# Reading an Interface Through Its Mutants: A Minibinder Against a Tyrosine Recombinase

The target is a tyrosine-type recombinase/integrase from Cytophagales; the chain used here may be one domain of it.

Target sequence: MKKLTLQTAAFRYLEQSYGQWLDILGYAPSTVRTFPTYIREFLHYMEKNGYTQIQQIDIPLIKTYYNELSQRGNQRRGGGLSNNYLNTHLNALDRLLEYLRKQARIEIPPTGIPKETPTPEEVVPLTLDQVKHLYQAADTCAEEYQEKSPGYFRSAMPLRDKAILAVFYNCGLRRSEGAALNLSDLHYDTRLLEVKKGKGGKPRFVPMSLSTVAHLQNYHYEGRPLLMKKANEDALFLNQEGKRATGNMFNNRLKTLQHYSDDAALRQMKLHLHILRHSIATHLLYQGMSLENVAQFLGHYSLESTQVYTHIMEKHYGSAN

Starting minibinder: MKLEGLTEEATEYALALLKAQLEIEKHVFGLDLTDEDVDARVLANVKDMARVLGEYQRAARGR

This is the structural model for those sequences.
Amino acid sequence: MKKLTLQTAAFRYLEQSYGQWLDILGYAPSTVRTFPTYIREFLHYMEKNGYTQIQQIDIPLIKTYYNELSQRGNQRRGGGLSNNYLNTHLNALDRLLEYLRKQARIEIPPTGIPKETPTPEEVVPLTLDQVKHLYQAADTCAEEYQEKSPGYFRSAMPLRDKAILAVFYNCGLRRSEGAALNLSDLHYDTRLLEVKKGKGGKPRFVPMSLSTVAHLQNYHYEGRPLLMKKANEDALFLNQEGKRATGNMFNNRLKTLQHYSDDAALRQMKLHLHILRHSIATHLLYQGMSLENVAQFLGHYSLESTQVYTHIMEKHYGSAN
Amino acid sequence: MKLEGLTEEATEYALALLKAQLEIEKHVFGLDLTDEDVDARVLANVKDMARVLGEYQRAARGR
């Protein structure tokens, strides 16, 4: 189904900053994907009813919306899907109120509507040693593939895995941003990675370190040709079929690297691709980067939601100077 | 460190990012770099990228 279109700039801003906040706090990927769509429905309802300001969000409005929503759910079923939809929608609204209270400093009491509250996973950034062990695991994986795969595939895999880490950790790209990369987005002469406009983020250029450039060049020139099946494929990351890597390939490679790492704590983590992005953001803050620069690096719409990384960094590493 | 004109913010961003990344990479990749080596690599890396970043920022603001 196509997304509803929000006409109000402040509402588009709120939806996106809310999604960023959920992601930073470590909510499950399905929650980060779906809760903003529920908020979009609520904000669209506000527009239809003549509300155009975030400050107009209050308990009576939410209760009225929820009552209308529950009437639609009753039409479809009183069974599990309709009940689960209503509960999830209410949880999204409660998280929106929490966001407004904590990050926008708006005083809104709880709704009092009973619901099941999702528990966020604790955001635990990787340590630098754990990042090091992920890079090392790429070589270990290649050795274990010797007996299972064609030799050219074994040669390409460690280079692709290191390029995946370079893109998602060192450059901090989102899953969709990394999947969308074309060869033309890599500007090796100026060492800039071009991130074009897409879902979830502002377009931007990401400065690349010399190590990042080297990992990308090694994959681009030595690994990628071994995976390529047709001459004019534009995608940077190719799967085993020589097509643009999409879906879970990046996450599956990360989990494989985790499995082959020589780090018991790392092997036991619930590791998602977005943990790499959370980790680099935290590490950059610890090294003294300003919050504004980290928000620019990540392509964040909201400085307020980015402030969560300061708290995460202080919890796990102490204050940056 | 300052550069002239419309690239000042882009230069400050690129310098901050590259320096922080190189400090991280000293640990992750085991690089044996002095503070002078870090500064030299950061400065060498930033010149061409800051020009392009500044051109991008100017275009985004002016148009």
């Amino acid at each position: 189904m196509k997304k509803l279109t929000l006409q109000t700039a402040a509402f588009r801003y709120l939806e996106q900053s809310y999604g960023q906040w959920l992601d930073i706090l470590g909510y499950a990927p399905s929650t980060v994907r779906t809760f903003p769509t529920y908020i979009r429905e609520f904000l669209h309802y506000m527009e239809k009813n003549g509300y155009t300001q975030i400050q107009q969000i209050d308990i009576p409005l939410i209760k009225t919306y929820y009552n209308e929503l529950s009437q639609r759910g009753n039409q479809r079923r009183g069974g599990g899907l309709s009940n689960n939809y209503l509960n999830t929608h209410l949880n999204a609204l409660d998280r929106l109120l929490e966001y407004l209270r904590k990050q926008a400093r708006i005083e809104i009491p709880p709704t009092g509507i009973p619901k099941e509250t999702p528990t966020p996973e604790e955001v635990v950034p990787l340590t630098l040693d754990q990042v090091k062990h992920l890079y090392q695991a790429a070589d270990t994986c290649a050795e274990e593939y010797q007996e299972k795969s064609p030799g050219y595939f074994r040669s390409a895999m460690p280079l692709r895995d290191k390029a995946i880490l370079a893109v998602f950790y060192n450059c901090g790209l989102r899953r969709s941003e990394g999947a969308a990369l074309n060869l033309s987005d890599l500007h090796y002469d100026t060492r800039l990675l071009e991130v074009k406009k897409g879902k979830g983020g502002k377009p931007r250029f990401v400065p690349m370190s010399l190590s990042t450039v080297a990992h990308l060049q090694n994959y681009h020139y030595e690994g990628r040709p071994l995976l390529m099946k047709k001459a004019n494929e534009d995608a940077l990351f190719l799967n085993q079929e020589g097509k643009r890597a999409t879906g879970n390939m990046f996450n599956n490679r990360l989990k494989t690297l985790q499995h082959y790492s020589d780090d018991a704590a790392l092997r036991q983590m619930k590791l998602h691709l977005h943990i790499l992005r959370h980790s680099i953001a935290t590490h950059l803050l610890y090294q003294g980067m300003s919050l504004e620069n980290v928000a620019q690096f990540l392509g964040h719409y909201s400085l307020e939601s980015t402030q969560v990384y300061t708290h995460i960094m202080e919890k796990h590493y102490g204050s940056a100077n | 460190m300052k550069l002239e004109g419309l690239t000042e913010e882009a230069t400050e961003y690129a310098l901050a990012l590259l320096k922080a990344q190189l400090e991280i990479e000293k640990h992750v990749f085991g690089l044996d770099l002095t503070d002078e080596d870090v500064d030299a690599r950061v400065l060498a890396n930033v010149k061409d990228m800051a020009r392009v970043l500044g051109e991008y920022q100017r275009a985004a603001r002016g148009r």

Every structure and every binding outcome below was computed, not measured.

## M49F

This mutant changed one residue in the binder's helix 2, and predicted binding was about as strong as the parent's (the parent being the best design so far). In the parent, M49 packed on the target's R191, L192 and P207. F49 kept L192 and P207 but traded R191 for F205. One bulky hydrophobic side chain had replaced another, which may be why little changed. The parent stayed in place.

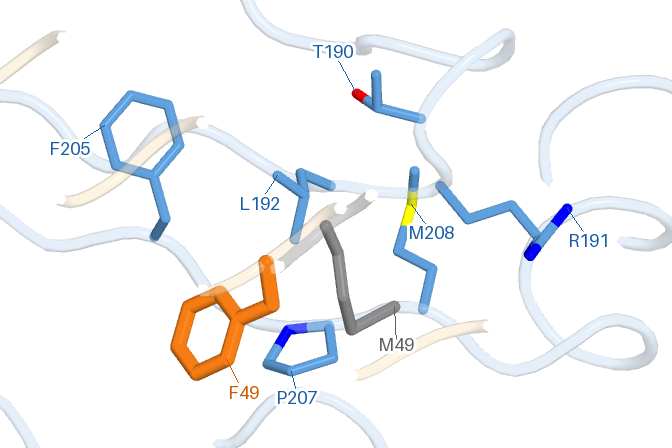
Binder mutation M49F near the target's T190, R191, L192, F205, P207 and M208, with the old side chain in gray, the new one in orange and target residues in blue. Throughout, dashed lines are the polar contacts of just the one model drawn; the text follows the consensus of the predictions, so the two can differ.

## Y13W + L17A + F29M + L53M

Three mutations in helix 1 and one in helix 2 were made together, and the mutant ranked worse than the parent in the predictions. W13 kept Y13's packing on the target's P207, N293, Q296 and F297, and its side chain added an H-bond to the backbone of N293. A17 kept only M289, where L17 had also packed on P207, L284 and F297. M29 held Y135 but lost S211 and H215, while M53 still packed on L192 and F205, as L53 had. The small alanine probably left a hydrophobic patch poorly covered, though the mutations were not tested separately. The parent was kept.

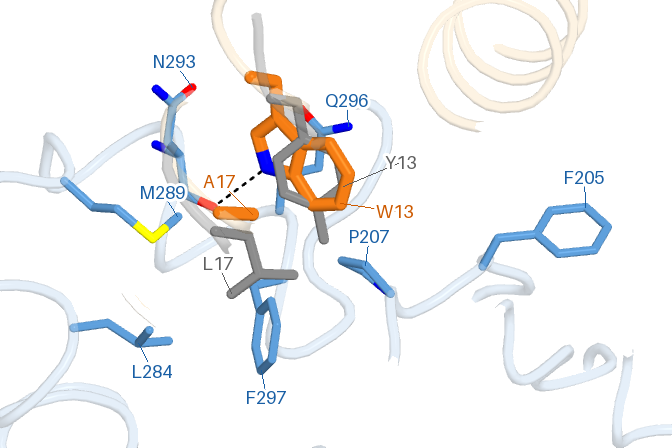
Binder mutations Y13W and L17A beside the target's F205, P207, L284, M289, N293, Q296 and F297.

## Y13F

Here Y13 lost only its hydroxyl group, and the predicted effect was close to neutral. F13 packed on the same target residues as Y13: P207, N293, Q296 and F297. The parent's hydroxyl made no recorded H-bond to the target, so its removal plausibly cost little. The parent did not change.

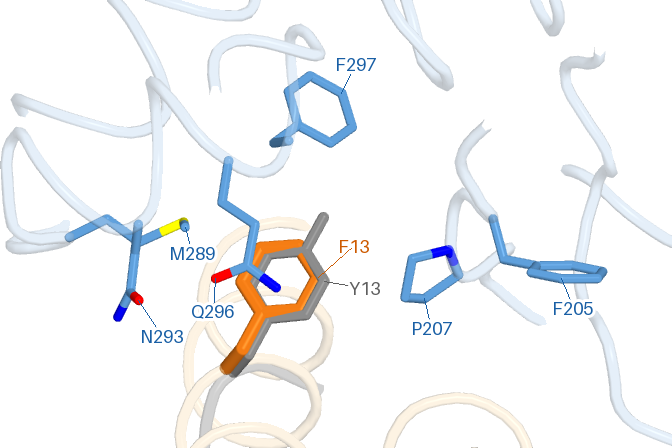
Binder mutation Y13F among the target's F205, P207, M289, N293, Q296 and F297.

## E12L + A16I + I24Y + E25Q

All four mutations fell in helix 1, and together they were expected to reduce affinity severely. The model found no reliable placement for this mutant, so its new contacts cannot be read. In the parent, I24 packed on the target's L128, Y169, H283 and Q287, and E25 H-bonded to N170, S209 and S211. E12 only grazed N293, and A16 only grazed M289 and N293. Larger side chains at 16 and 24 may have been hard to fit, but nothing here shows which mutation did the damage. The parent was retained.

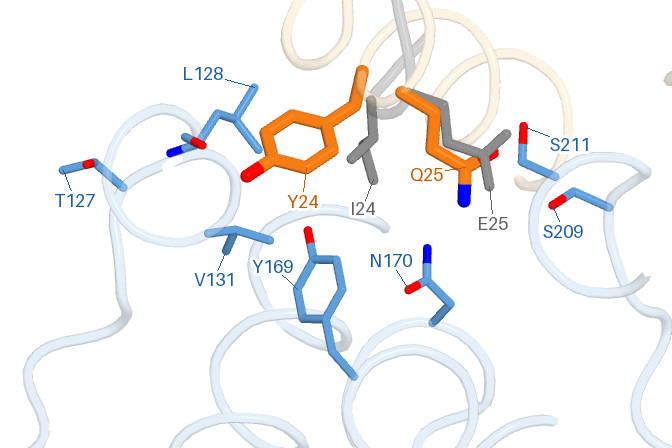
Binder mutations E25Q and I24Y laid onto the parent's pose, with the target's T127, L128, V131, Y169, N170, S209 and S211.

## N45L

This helix 2 mutant replaced a polar side chain with a hydrophobic one, and it scored level with the parent in the predictions. N45 had H-bonded to the target's R191 and packed on it. L45 lost the H-bond, still packed on R191 and added L210. The extra hydrophobic contact may have offset the lost polar one. The parent carried on unchanged.

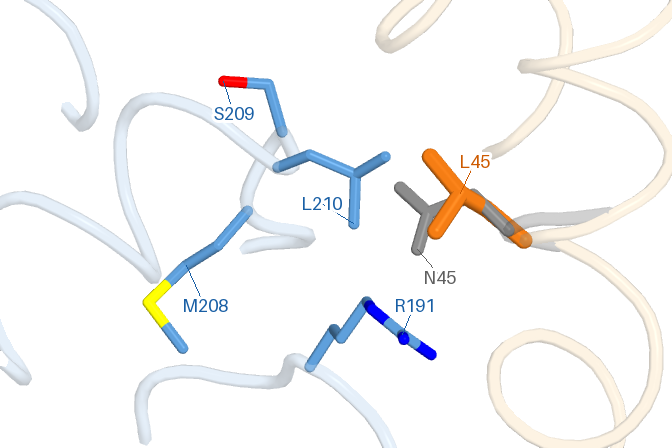
Binder mutation N45L facing the target's R191, M208, S209 and L210.

## L18S + A20M + E25L + V52L

Three helix 1 mutations were joined by one in helix 2, and predicted binding was far weaker. Again no trustworthy pose emerged, so only the parent's contacts can be discussed. There, L18 brushed the target's P207, M208 and S209, A20 packed on Q287 and M289, and V52 packed on T190 and L192. E25 H-bonded to N170, S209 and S211, which a leucine side chain cannot do. That loss is a reasonable suspect, but it was not isolated. The parent remained the reference.

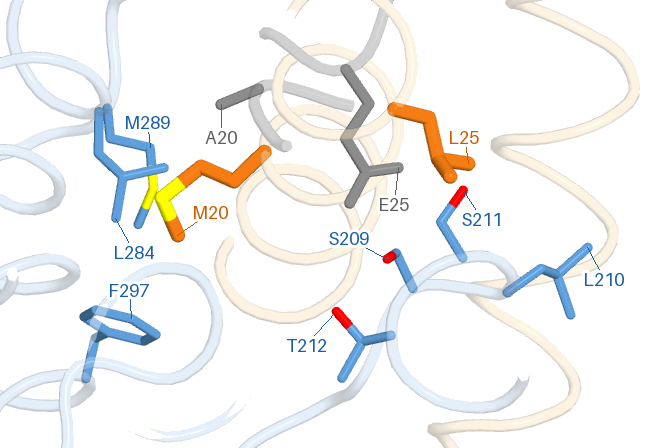
Binder mutations A20M and E25L laid onto the parent's pose, with the target's S209, L210, S211, T212, L284, M289 and F297.

## M49S

Position 49 was revisited with a small polar residue, and the predictions again showed no clear change. S49 packed only on the target's L192, giving up R191 and P207. Nearby, the binder's L18 gained packing on P207 and M208, while L53 lost L192 and F205. Since large F49 and small S49 both ranked near M49, side-chain size here seemed to matter little. The parent stayed the same.

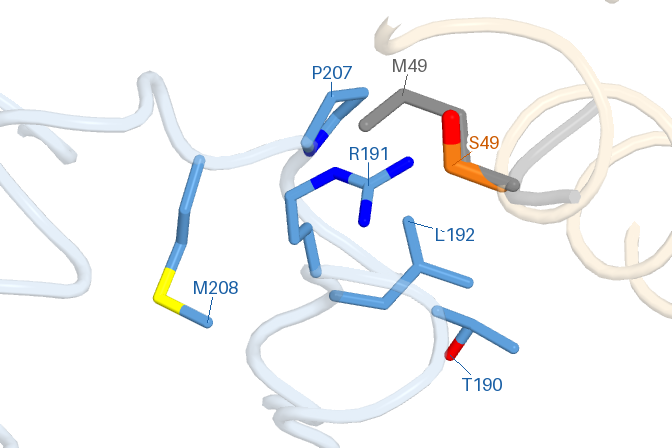
Binder mutation M49S near the target's T190, R191, L192, P207 and M208.

## L18M

This mutant exchanged one hydrophobic residue for another in helix 1, and its predicted effect was positive. L18 had only skimmed the target's P207, M208 and S209; M18 packed on all three. Methionine's longer, more flexible side chain probably covered this surface better. The mutant became the new parent, so M18 was carried forward.

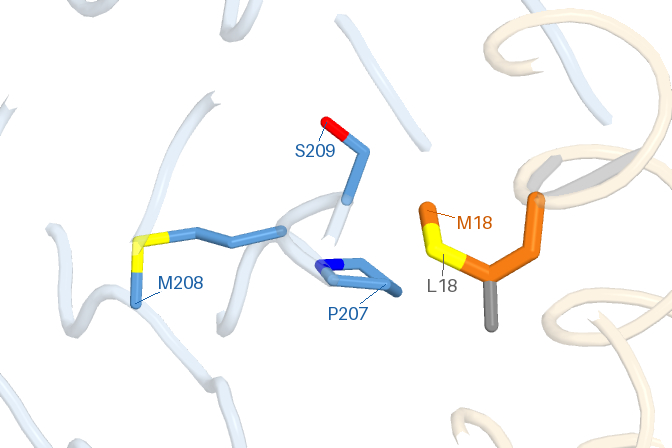
Binder mutation L18M against the target's P207, M208 and S209.

## Q21H + N45Q + L53F + Y56K

One helix 1 mutation was combined with three in helix 2, and the mutant was expected to enhance affinity over the parent. H21 kept its side-chain H-bond to the backbone of the target's N170 and added packing on S209, L284 and F297. Q45 kept an H-bond to the backbone of M208 and packed on R191 and L210, but N45's H-bonds to R191 disappeared. F53 packed on T190, L192, I312, M313 and H316, where L53 had merely grazed L192, F205 and P207.

At position 56, Y56 had packed on F205. K56 instead formed a salt bridge with D189, H-bonded to Y317 and packed on H316 and Y317. Unmutated residues shifted too: E9 now packed on V308, and A10 packed on Y309 and made a backbone H-bond to it. The lysine's positive charge suits D189, and the broad aromatic ring suits the hydrophobic surface near 53, but the credit cannot be divided among the four. All of them passed into the new parent.

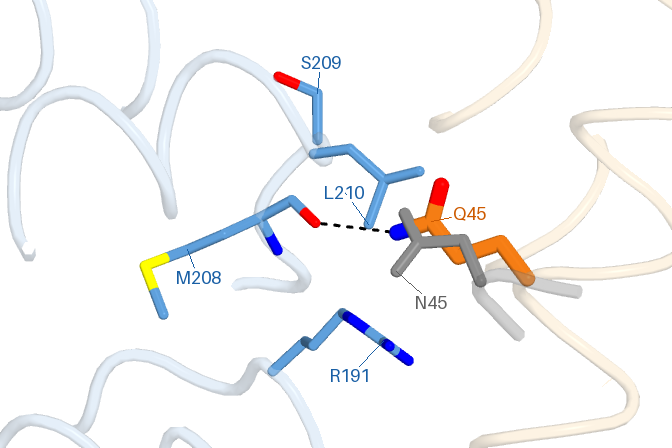
Binder mutation N45Q facing the target's R191, M208, S209 and L210.

## E23D

This mutation shortened an acidic side chain in helix 1, and predicted binding hardly moved. E23 had packed on the target's Q287, whereas the shorter D23 only touched its edge. That contact therefore appeared to contribute little. The parent was not replaced.

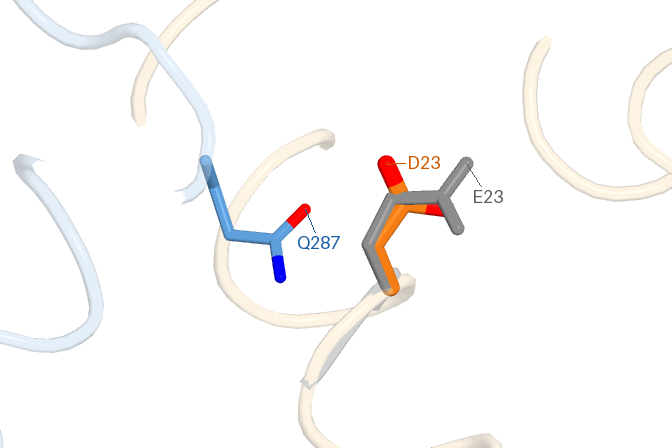
Binder mutation E23D beside the target's Q287.

## E9G + A10K + H27L + K56R

Three helix 1 mutations and one in helix 2 produced a mutant that ranked below the parent in the predictions. G9 lost E9's packing on the target's V308, and K10 lost both A10's packing on Y309 and its backbone H-bond there. L27 still packed on L128 but lost D129, including the H-bond that H27 had made. R56 kept the salt bridge with D189 without K56's contacts to H316 and Y317. Keeping the positive charge at 56 was evidently not enough to rescue the group, though no single mutation can be blamed. The parent held.

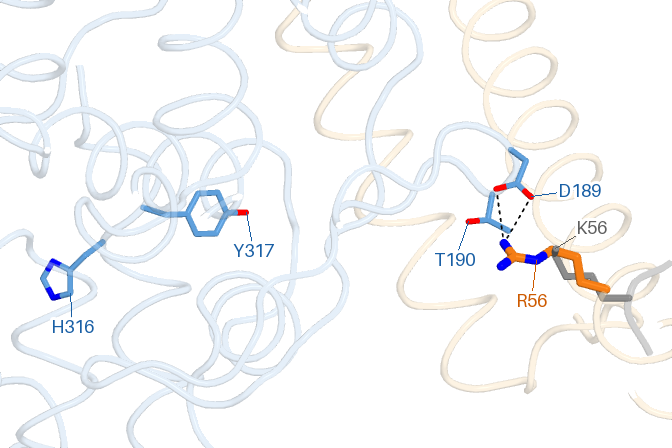
Binder mutation K56R near the target's D189, T190, H316 and Y317.

## L6A + L17M + E23S + F29N

This mutant altered the loop before helix 1 and three positions within that helix, and predicted binding was much weaker. A6 lost L6's light touch on the target's Y309 and I312. M17 preserved all of L17's packing, on P207, L284, M289 and F297, and S23 just brushed Q287. N29 barely met S211, whereas F29 had packed on Y135, S211 and H215. The unmutated E9 and A10 also lost V308 and Y309. Small, polar asparagine was probably a poor substitute for phenylalanine, but its share of the loss is unknown. The parent survived intact.

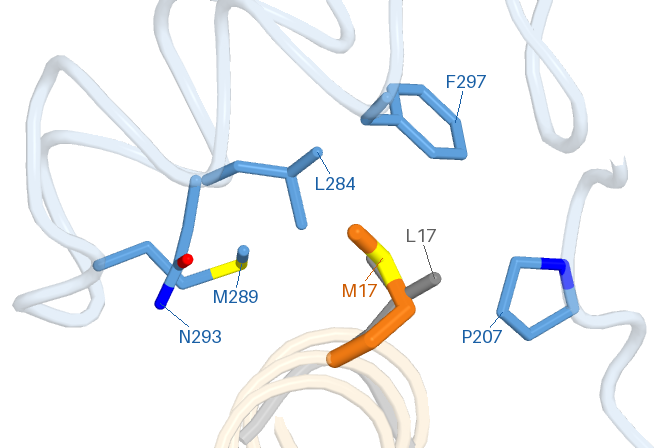
Binder mutation L17M among the target's P207, L284, M289, N293 and F297.

## L6Q + E9K + Y13F + H27Y

One loop mutation and three in helix 1 were combined, with a strongly negative predicted effect. Q6 and K9 held no lasting contact with the target, so E9's packing on V308 was gone. F13 still packed on P207, N293, Q296 and F297, but it lost V308, Y309 and the side-chain H-bond Y13 had made to the backbone of F297. Y27 kept H27's packing on L128 and D129 and its H-bond to D129. A10 lost Y309 as well. Y13F alone had been nearly neutral, but in an earlier parent without that H-bond, so its effect here stays open. The parent was left as it was.

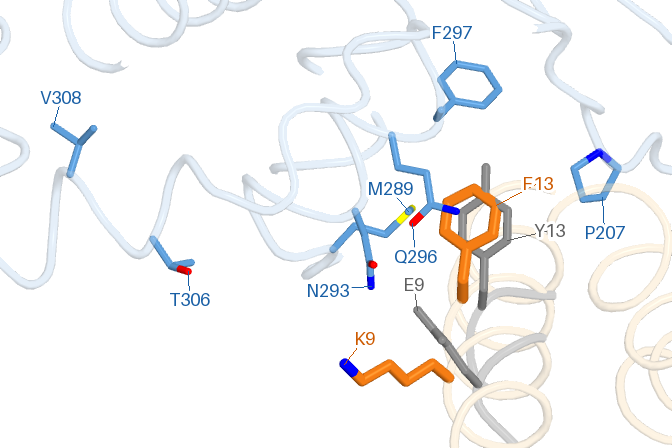
Binder mutations Y13F and E9K around the target's P207, M289, N293, Q296, F297, T306 and V308.

## A14D + E23Y + E25N + D48W

Three helix 1 mutations accompanied one in helix 2, and the mutant scored far below the parent in the predictions. D14 lost a slight touch on the target's Y309, and Y23 only skimmed Q287. N25 H-bonded to N170 and S209, whereas E25 had used S209 and S211. W48 packed on D189, T190 and R191 but, being uncharged, could not keep D48's salt bridge with R191. E9 and A10 lost their contacts with V308 and Y309. The missing salt bridge may have hurt, though the mutations came as a set. The parent was retained once more.

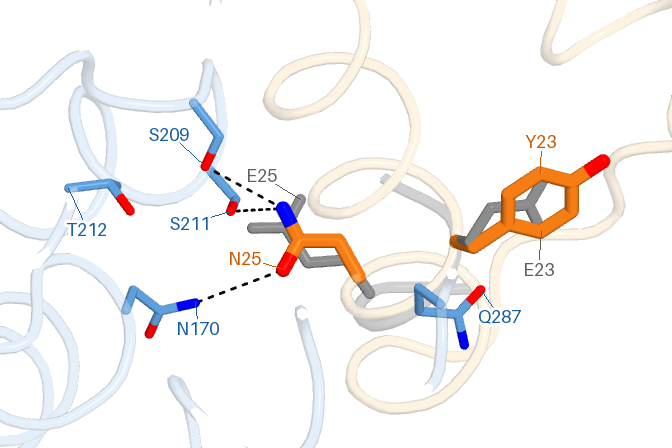
Binder mutations E25N and E23Y near the target's N170, S209, S211, T212 and Q287.

## M18K

This mutation put a positive charge where M18 had been, and the mutant ranked about level with the parent in the predictions. M18's packing on the target's P207, M208 and S209 gave way to a side-chain H-bond from K18 to the backbone of M208. Q45 lost its own H-bond to that backbone and its packing on R191. The new polar contact may have balanced the lost hydrophobic ones. M18 remained in the parent.

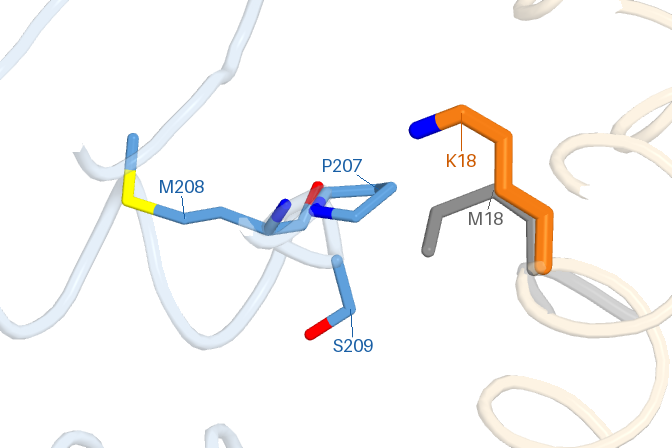
Binder mutation M18K at the target's P207, M208 and S209.

## E23R

Here the charge at position 23 was reversed, and the predicted change was negligible. R23 packed on the target's Q287 just as E23 had, although Y13 lost V308. With D23 also near neutral, neither the length nor the charge of this side chain seemed critical. The parent kept E23.

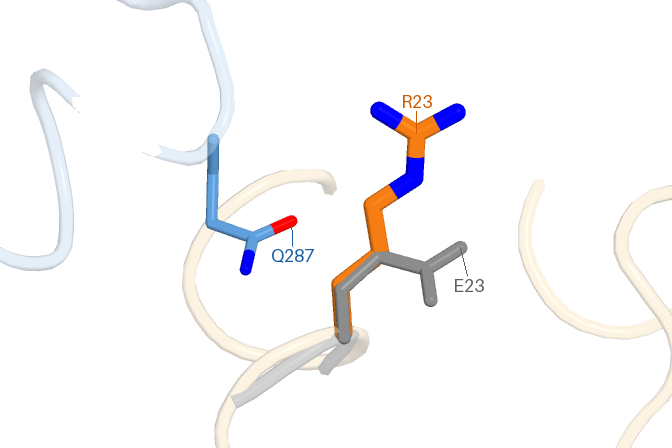
Binder mutation E23R beside the target's Q287.

## A10P

A single proline was placed in helix 1, and it was expected to reduce affinity greatly. P10 lost A10's packing on the target's Y309 and its backbone H-bond there, and the whole pose shifted. E9 lost V308, while Y13 lost V308 and Y309. Proline fits poorly inside a helix, which probably explains much of the disruption. The parent was unchanged.

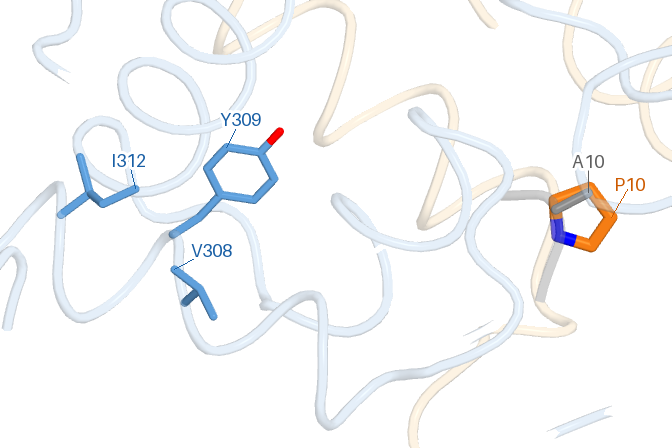
Binder mutation A10P near the target's V308, Y309 and I312.

## The best design

The overall best was the parent carrying L18M + Q21H + N45Q + L53F + Y56K, with stronger predicted binding than the starting design.

Final minibinder: MKLEGLTEEATEYALALMKAHLEIEKHVFGLDLTDEDVDARVLAQVKDMARVFGEKQRAARGR

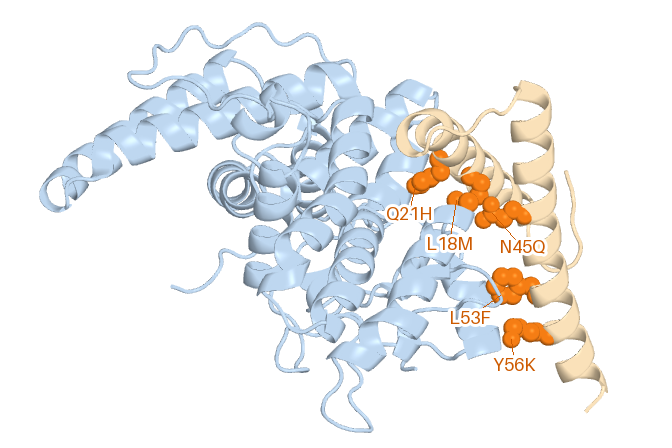
The whole final complex, with the target in pale blue, the binder in pale orange and the side chains that differ from the start as orange spheres.

## What this target wants from a binder

The predictions favored a helix 1 with a hydrophobic face. L17 covered the target's P207, L284, M289 and F297, and a side chain of similar bulk looked preferable to alanine. I24 and F29 filled further hydrophobic and aromatic surroundings. At 18, methionine was favored over leucine, with lysine a workable alternative. An aromatic residue suited 13; tyrosine could also H-bond in the final pose.

Polar positions mattered around that core. E25 met the target's serines, and every mutant that changed it fared much worse, though always in company. H27 reached D129, and D48 paired with R191; keeping both is a cautious choice, not a proven need. In helix 2, the favored set joined Q45 to F53 and K56, with lysine placed to meet D189, H316 and Y317. Those gains arrived together with H21, so their separate values remain unknown.

Positions 23 and 49 tolerated varied side chains and offer room for other design goals. The clearest thing to avoid was proline at 10, where the helix lies close to Y309. The predictions also advise caution about trimming L17, replacing F29 with a small polar residue, or changing several contact residues at once.